# Nanobody recognition of head completion nuclease

Target, head completion nuclease: MSKYAQGKFQLQNPQKYVGNKTPTYRSSWEYVFMQFCDNNPNILQWASEAVHINYKNPLTGKNTIYVPDFLLTYQDAHGKPHAEVVEVKPKKETTLEGAKNVRDQAAAILNMAKWEAARIWCKAHGMTFRIVTEDMIFHQGRK

Starting nanobody, numbered sequentially along the chain: EVQLVESGGGVVQPGGSLRLSCVASRITIILLRMAWYRQTPGNQRDWLATIILSGRTNYADSVKGRFTVSRDNAKNTVYLQMNSLRPEDTALYYCRDSILGYWGQGTLVTVSS

Backbone model:
Amino acid sequence: MSKYAQGKFQLQNPQKYVGNKTPTYRSSWEYVFMQFCDNNPNILQWASEAVHINYKNPLTGKNTIYVPDFLLTYQDAHGKPHAEVVEVKPKKETTLEGAKNVRDQAAAILNMAKWEAARIWCKAHGMTFRIVTEDMIFHQGRK
Amino acid sequence: EVQLVESGGGVVQPGGSLRLSCVASRITIILLRMAWYRQTPGNQRDWLATIILSGRTNYADSVKGRFTVSRDNAKNTVYLQMNSLRPEDTALYYCRDSILGYWGQGTLVTVSS
Repeated sequence: MSKYAQGKFQLQNPQKYVGNKTPTYRSSWEYVFMQFCDNNPNILQWASEAVHINYKNPLTGKNTIYVPDFLLTYQDAHGKPHAEVVEVKPKKETTLEGAKNVRDQAAAILNMAKWEAARIWCKAHGMTFRIVTEDMIFHQGRK
Repeated sequence: EVQLVESGGGVVQPGGSLRLSCVASRITIILLRMAWYRQTPGNQRDWLATIILSGRTNYADSVKGRFTVSRDNAKNTVYLQMNSLRPEDTALYYCRDSILGYWGQGTLVTVSS
């Protein structure tokens, strides 16, 4: 169950933000990830909802677009630049939807298709696709 | 805000060469996927070439073998080397950050006999 906190993110380091839309969070986890991008000195640039990835909706058969939550760049310890496309997903959303209703099953199918398309897209662009959960945000932080 | 600035346009004879440059306004911006386009009056912008962060490139058939896109990450600059220029290459040339959607202002190339 995700939280539905919403709002426009107030940038502390606007020189790092490269998106052409004001970053808008739709959950507390997105807010926390925006804080990570904004405040972490190893993150060189970031954007909210900047990447558009075509995929076929497996439920309807129609071509449509997936917009992952974030794009970010950083340099590794050797100075080599890296780019990641990130979807932020509360860990609880992967489990119990134990509410085994049709809606939750459809969402899981859509997510599988979106995320596979994103992995393929990122590989073709020399980038990495990551799904980030709260455990990763609180215990590890991306460097 | 991100600004892209092209330079290097000018007048050249058929068969000549020009090198265009595109620089981002902020040195810390990593240019992830950069593309060159050109536009003649009354027409839409035509894609010419793309270069991604790793240096891998793709070209439109119309310029393959004549144009070369390259990058210098130390200068945060992307280049378009144009050889064997023809009158048909006369256009306003733009660079674009094709992930973020930013365009430069353009630089004019005129190939005339």

Every structure and outcome below was computed, and none was confirmed by experiment.

## 1. T28N

Binder T28, in CDR1, only grazed target L44 and Q45. With T28N in place, the nanobody was predicted to underperform the starting design, which remained the working design. The mutant could not be placed reliably on the target. Such faint contacts hardly explained the loss, although the β-branched threonine may have helped shape the loop.

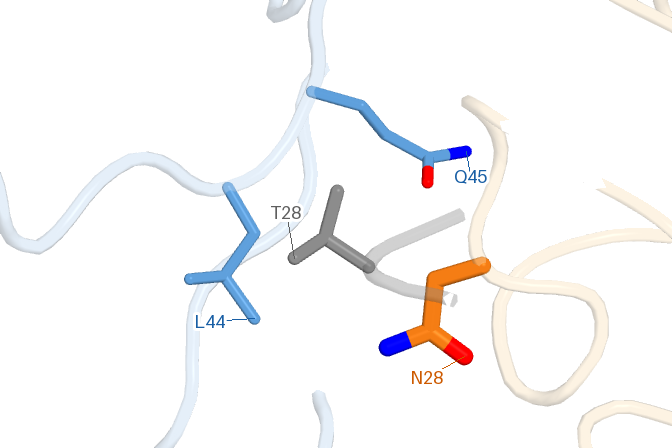
T28N laid onto the earlier design's pose near target L44 and Q45, with the old side chain gray, the new one orange and target residues blue. Each close-up shows one of several predicted models, with close polar atoms joined by dashes; some don't hold up in repeat predictions, and the text doesn't count them.

## 2. L32V

In CDR1, L32 rested against target L71, T73, A83 and M127. When assessed, L32V was predicted to perform like the working design and was not kept. The shorter valine retained A83 and M127 but gave up L71 and T73, while binder I29 settled against target Q45. A smaller nonpolar group apparently sufficed on this largely hydrophobic patch.

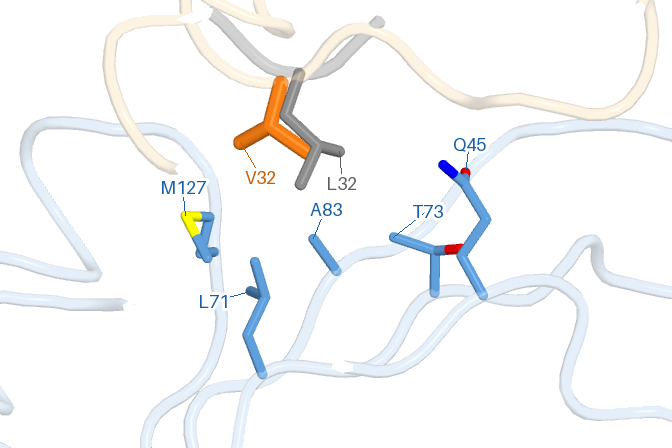
L32V with target Q45, L71, T73, A83 and M127.

## 3. L53F

The CDR2 residue L53 lay against target P81. Once the binder acquired L53F, the complex was predicted to be far more stable, and this mutant became the working design. Phenylalanine kept P81 and also reached H82, A83 and M127. Its broad ring probably covered nonpolar surface that leucine had left exposed.

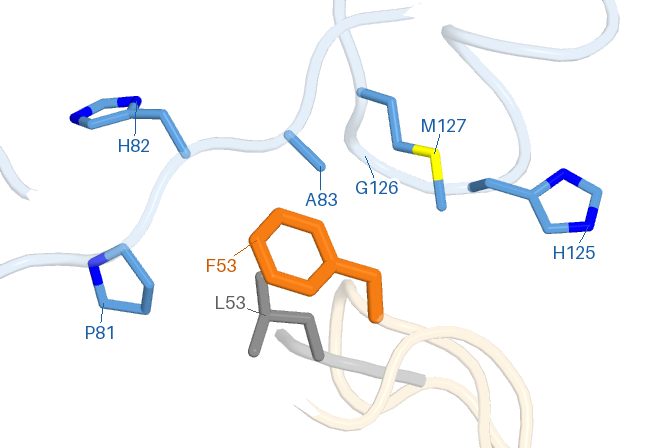
L53F with target P81, H82, A83, H125, G126 and M127.

## 4. S54G

Next along CDR2, S54 lightly brushed target H125 and G126. The modelled result of S54G was essentially no change in binding, so serine stayed. Glycine formed a main-chain hydrogen bond with the backbone of target H125. Such a bond needs no side chain, and the serine hydroxyl seemed dispensable.

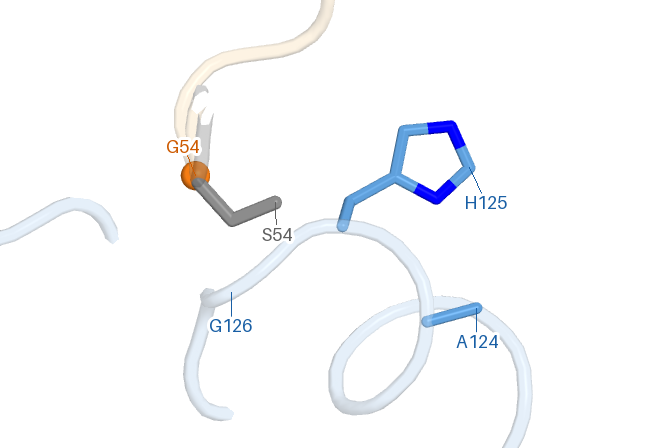
S54G with target A124, H125 and G126.

## 5. R56K

In the working design, R56 of CDR2 made only marginal contact with target A124. R56K left predicted affinity about level and was not adopted. Lysine found no lasting partner, while binder R26 gained hydrogen bonds to the backbone of target P14 and Y17. The exchange preserved the charge at a peripheral position, which may explain its neutrality.

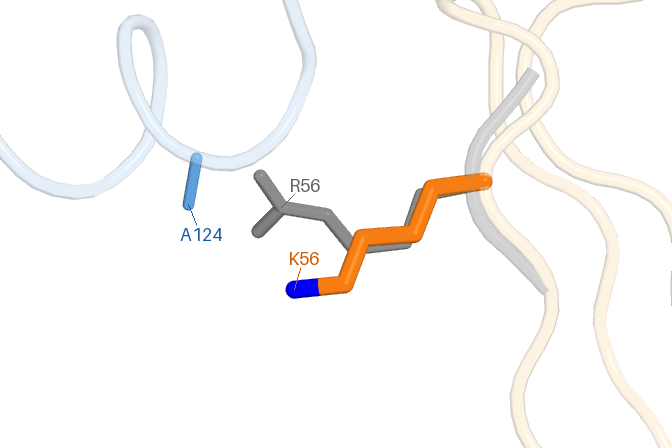
R56K beside target A124.

## 6. I30H

The CDR1 residue I30 hydrogen-bonded through its backbone to target Q45 and rested against T73 and P81. With I30H in place, the binder fell far below the working design in the prediction, and the mutation was dropped. No dependable binding arrangement emerged. Histidine could in principle make the same backbone bond, so its flat, polar ring was probably a poor substitute for isoleucine's nonpolar packing.

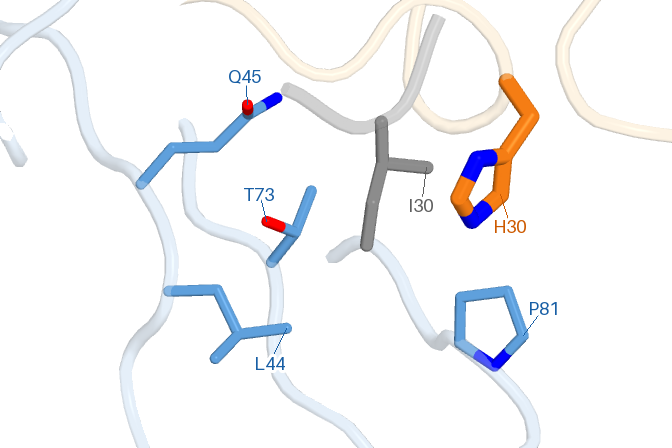
I30H laid onto the earlier design's pose, with target L44, Q45, T73 and P81.

## 7. I29F

Its CDR1 neighbour I29 just skimmed target Q45. On assessment, I29F was predicted to bind far less well than the working design and was discarded. The mutant's position on the target was uncertain. Losing so slight a contact could not readily explain this, but the ring may have crowded the interface or distorted the loop.

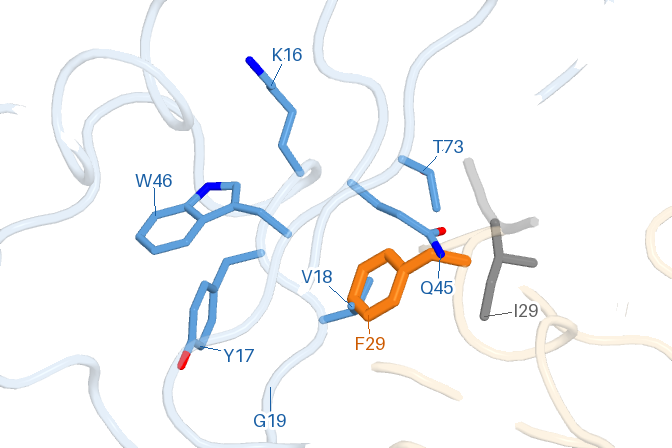
I29F laid onto the earlier design's pose, with target K16, Y17, V18, G19, Q45, W46 and T73.

## 8. I29R

The same isoleucine, at the fringe of target Q45, was next replaced by arginine. The complex carrying I29R was expected to be less stable, and I29 was retained. Arginine likewise only grazed Q45, and binder F53 lost its contact with target H82. Together with the phenylalanine mutant, this suggested that larger residues here disturbed how the binder sat.

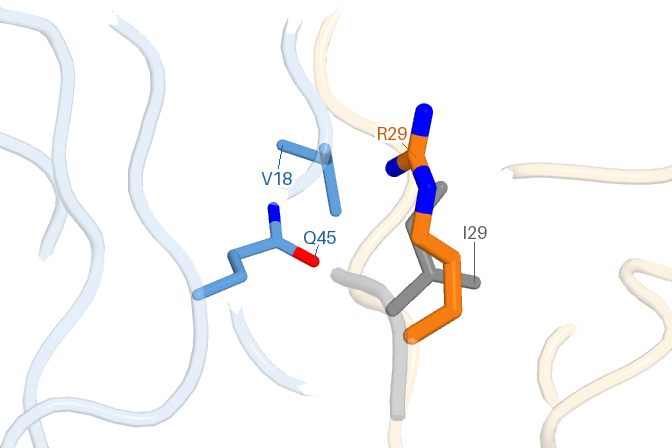
I29R with target V18 and Q45.

## 9. I52V

In CDR2, I52 leaned on target H125. The computed result of I52V was a clear improvement in binding, and the mutant became the working design, now carrying I52V/L53F. Valine kept the H125 contact, and binder I30 gained one with target L44. Trimming a single carbon may have let the binder settle more closely, although the local contacts did not reveal the cause.

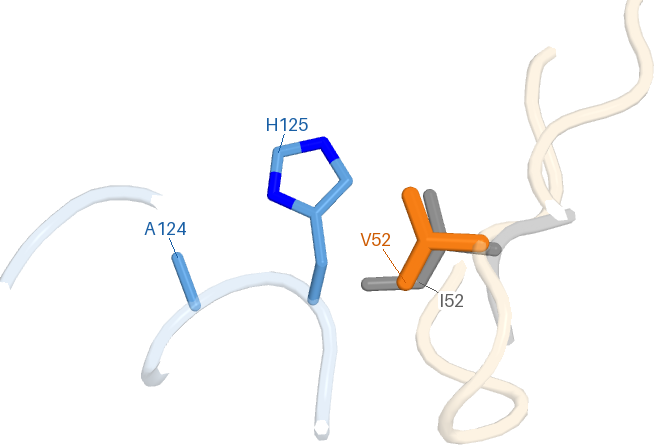
I52V with target A124 and H125.

## 10. R56K

In this new background, R56 of CDR2 donated a hydrogen bond to the backbone of target A124. Predicted affinity was again about unchanged by R56K, and arginine stayed. Lysine merely brushed A124. The hydrogen bond therefore seemed to be worth little, perhaps because water competes well for polar groups at an interface's edge.

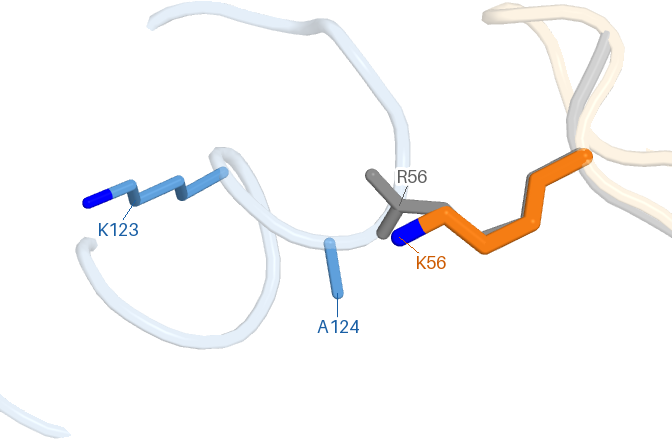
R56K with target K123 and A124.

## 11. L32W

At this stage, L32 of CDR1 contacted target L71 and M127. With L32W in place, the binder roughly matched the working design in the prediction, and leucine was kept. Tryptophan spread across target V18, Q45, W46, A47, L71, L72 and M127 and hydrogen-bonded to T73. Binder Y102, however, lost its hydrogen bonds to the backbone of target V18 and G19. The wider footprint may have been offset by this loss.

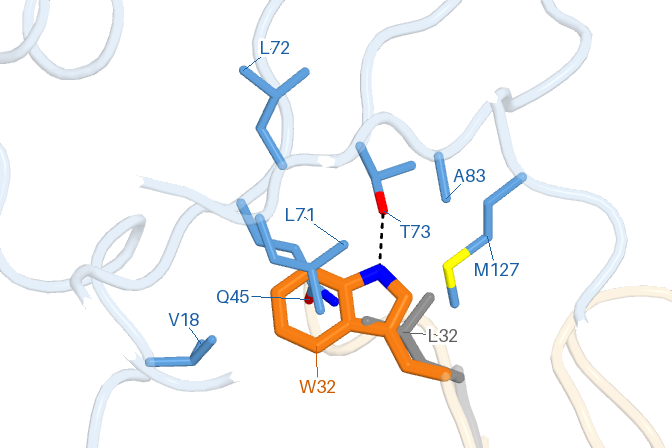
L32W with target V18, Q45, L71, L72, T73, A83 and M127.

## 12. Y102L

In CDR3, Y102 hydrogen-bonded to the backbone of target V18 and G19 and lay against N20. When assessed, Y102L was predicted to underperform the working design and was set aside. Leucine held no persistent contact, and binder I30 lost target L44. Lacking both the ring and the hydroxyl, leucine presumably could neither reach the target loop nor satisfy its backbone.

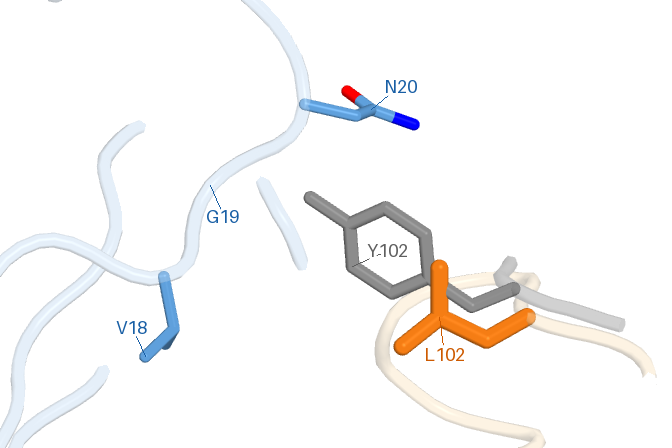
Y102L with target V18, G19 and N20.

## 13. F53D

The ring of F53, in CDR2, covered target P81, H82, A83 and M127. With the binder bearing F53D, the complex was predicted to be far less stable, so phenylalanine remained. The modelling found no trustworthy placement. Aspartate is short and costly to strip of water, which probably made it unsuitable for this mostly nonpolar surface.

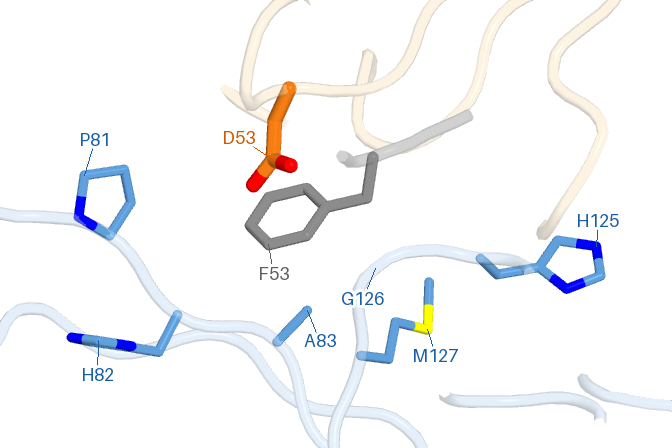
F53D with target P81, H82, A83, H125, G126 and M127.

## 14. I99M

The CDR3 residue I99 nestled against target A50 and W121. The predicted result of I99M was a large loss of binding, and it was not carried forward. Methionine kept W121 and exchanged A50 for L71 and M127. These contacts alone did not explain the loss. A compact, branched side chain may have fitted better than a long, flexible one reaching toward residues already engaged by binder L32.

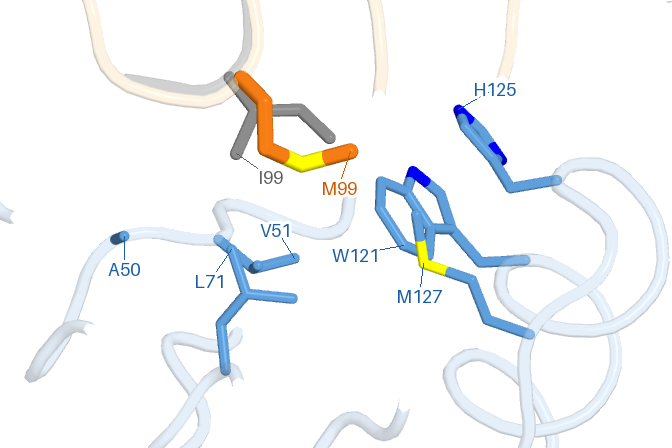
I99M with target A50, V51, L71, W121, H125 and M127.

## 15. F53Q

F53 of CDR2, still lying across target P81, H82, A83 and M127, was changed to glutamine. Computed affinity dropped sharply with F53Q, and the working design stood. The mutant had no well-defined position on the target. Since a neutral amide fared poorly just as aspartate had, charge alone was an unlikely explanation. The site appeared to favor nonpolar area, which leucine supplied in part and phenylalanine more fully.

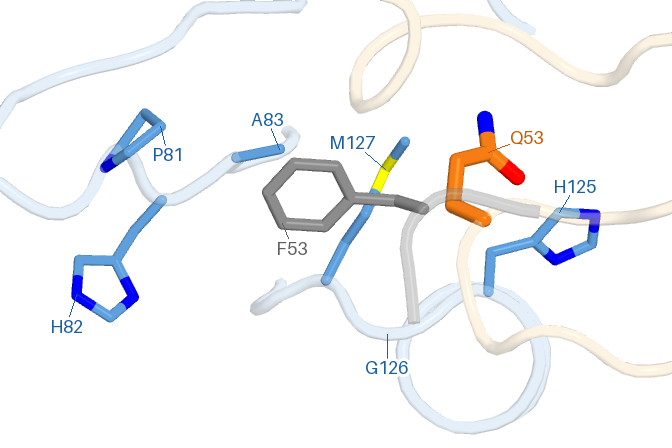
F53Q with target P81, H82, A83, H125, G126 and M127.

## 16. I30Q

In CDR1, I30 now contacted target L44, Q45 and T73 and retained its backbone hydrogen bond to Q45. With I30Q in place, the binder was predicted to fall well short of the working design, and the mutation was dropped. As with histidine, the arrangement of the complex was uncertain. Both replacements were polar and lacked β-branching, so isoleucine's hydrophobicity, its shape or both probably mattered.

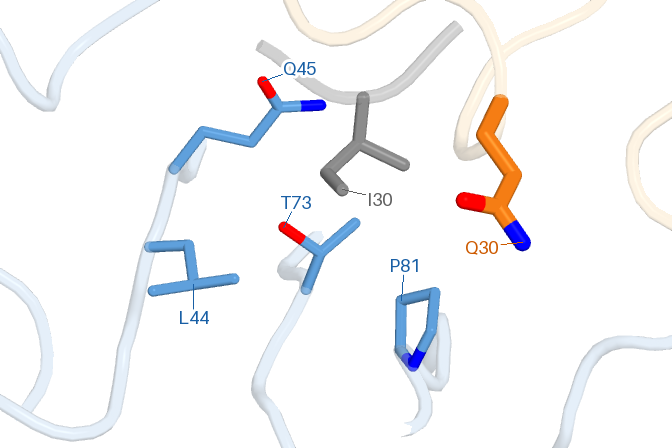
I30Q laid onto the earlier design's pose, with target L44, Q45, T73 and P81.

## 17. S54R

By now, S54 of CDR2 shared a backbone-to-backbone hydrogen bond with target H125. On assessment, S54R was predicted to bind less well than the working design and was not kept. Arginine lay against target G126 and hydrogen-bonded to its backbone, but brought a positive charge close to target K80. Binder I29 and R33 gained packing with target V18 and H125, respectively, while I30 lost L44 and F53 lost M127. Given that glycine had been tolerated, repulsion and added bulk were the likely liabilities.

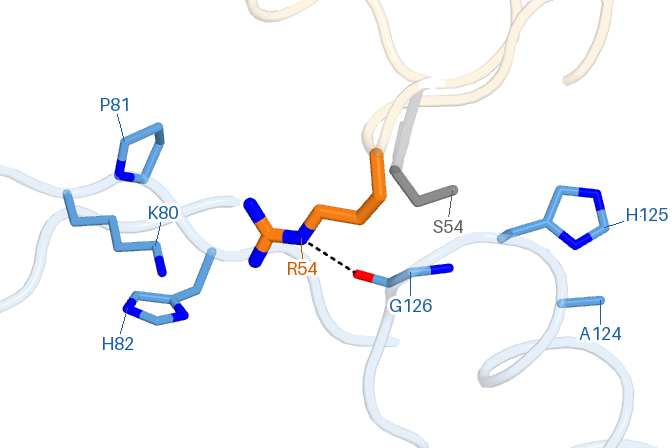
S54R with target K80, P81, H82, A124, H125 and G126.

## 18. L32T

L32 of CDR1, resting on target L71 and M127, was replaced by threonine. The complex with L32T was expected to be far less stable, and leucine stayed. No reliable binding geometry was obtained. Threonine resembles valine in shape but has a hydroxyl in place of a methyl group. Valine, in an earlier background, and tryptophan had both been tolerated, so polarity seemed a likelier cause than size.

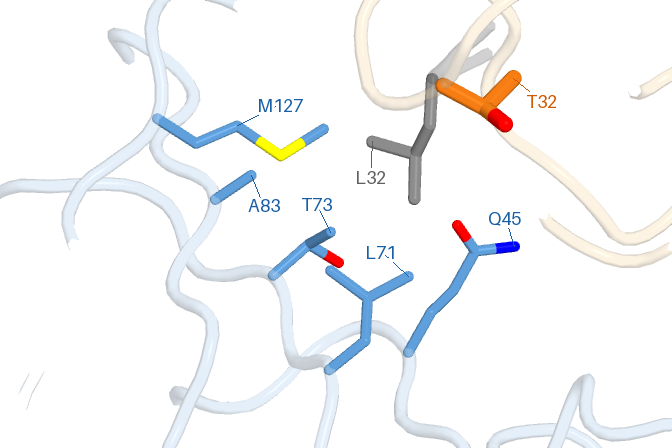
L32T with target Q45, L71, T73, A83 and M127.

## The final design

The best design overall carried I52V/L53F. It was predicted to bind far better than the starting nanobody, with moderate confidence in the modelled interface.

Final sequence: EVQLVESGGGVVQPGGSLRLSCVASRITIILLRMAWYRQTPGNQRDWLATIVFSGRTNYADSVKGRFTVSRDNAKNTVYLQMNSLRPEDTALYYCRDSILGYWGQGTLVTVSS

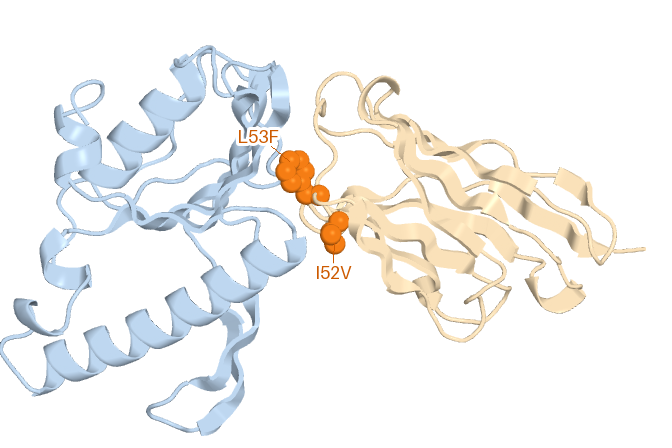
The whole final complex, with the target pale blue, the binder pale orange and the side chains that differ from the start as orange spheres.

## What the target wants from a binder

The predictions favored well-fitted hydrophobic side chains on the target's strands and the neighbouring M127. Binder position 53 did best with an aromatic ring over target P81, H82, A83 and M127. Position 30 favored isoleucine against target L44, Q45 and T73, while position 32 accepted hydrophobic residues of very different sizes near L71 and M127. Every polar replacement tried at these positions brought a large predicted loss.

Shape mattered as well. The predictions preferred valine to isoleucine at binder position 52, beside target H125, and isoleucine to methionine at position 99, against target A50 and W121. They also favored tyrosine over leucine at position 102, where it hydrogen-bonded to the backbone of target V18 and G19.

At the margins, position 56 accepted arginine or lysine, and position 54 was best kept small, without a positive charge near target K80. Sparse contact did not guarantee freedom to mutate, since the predictions favored keeping binder T28 and avoiding larger residues at position 29.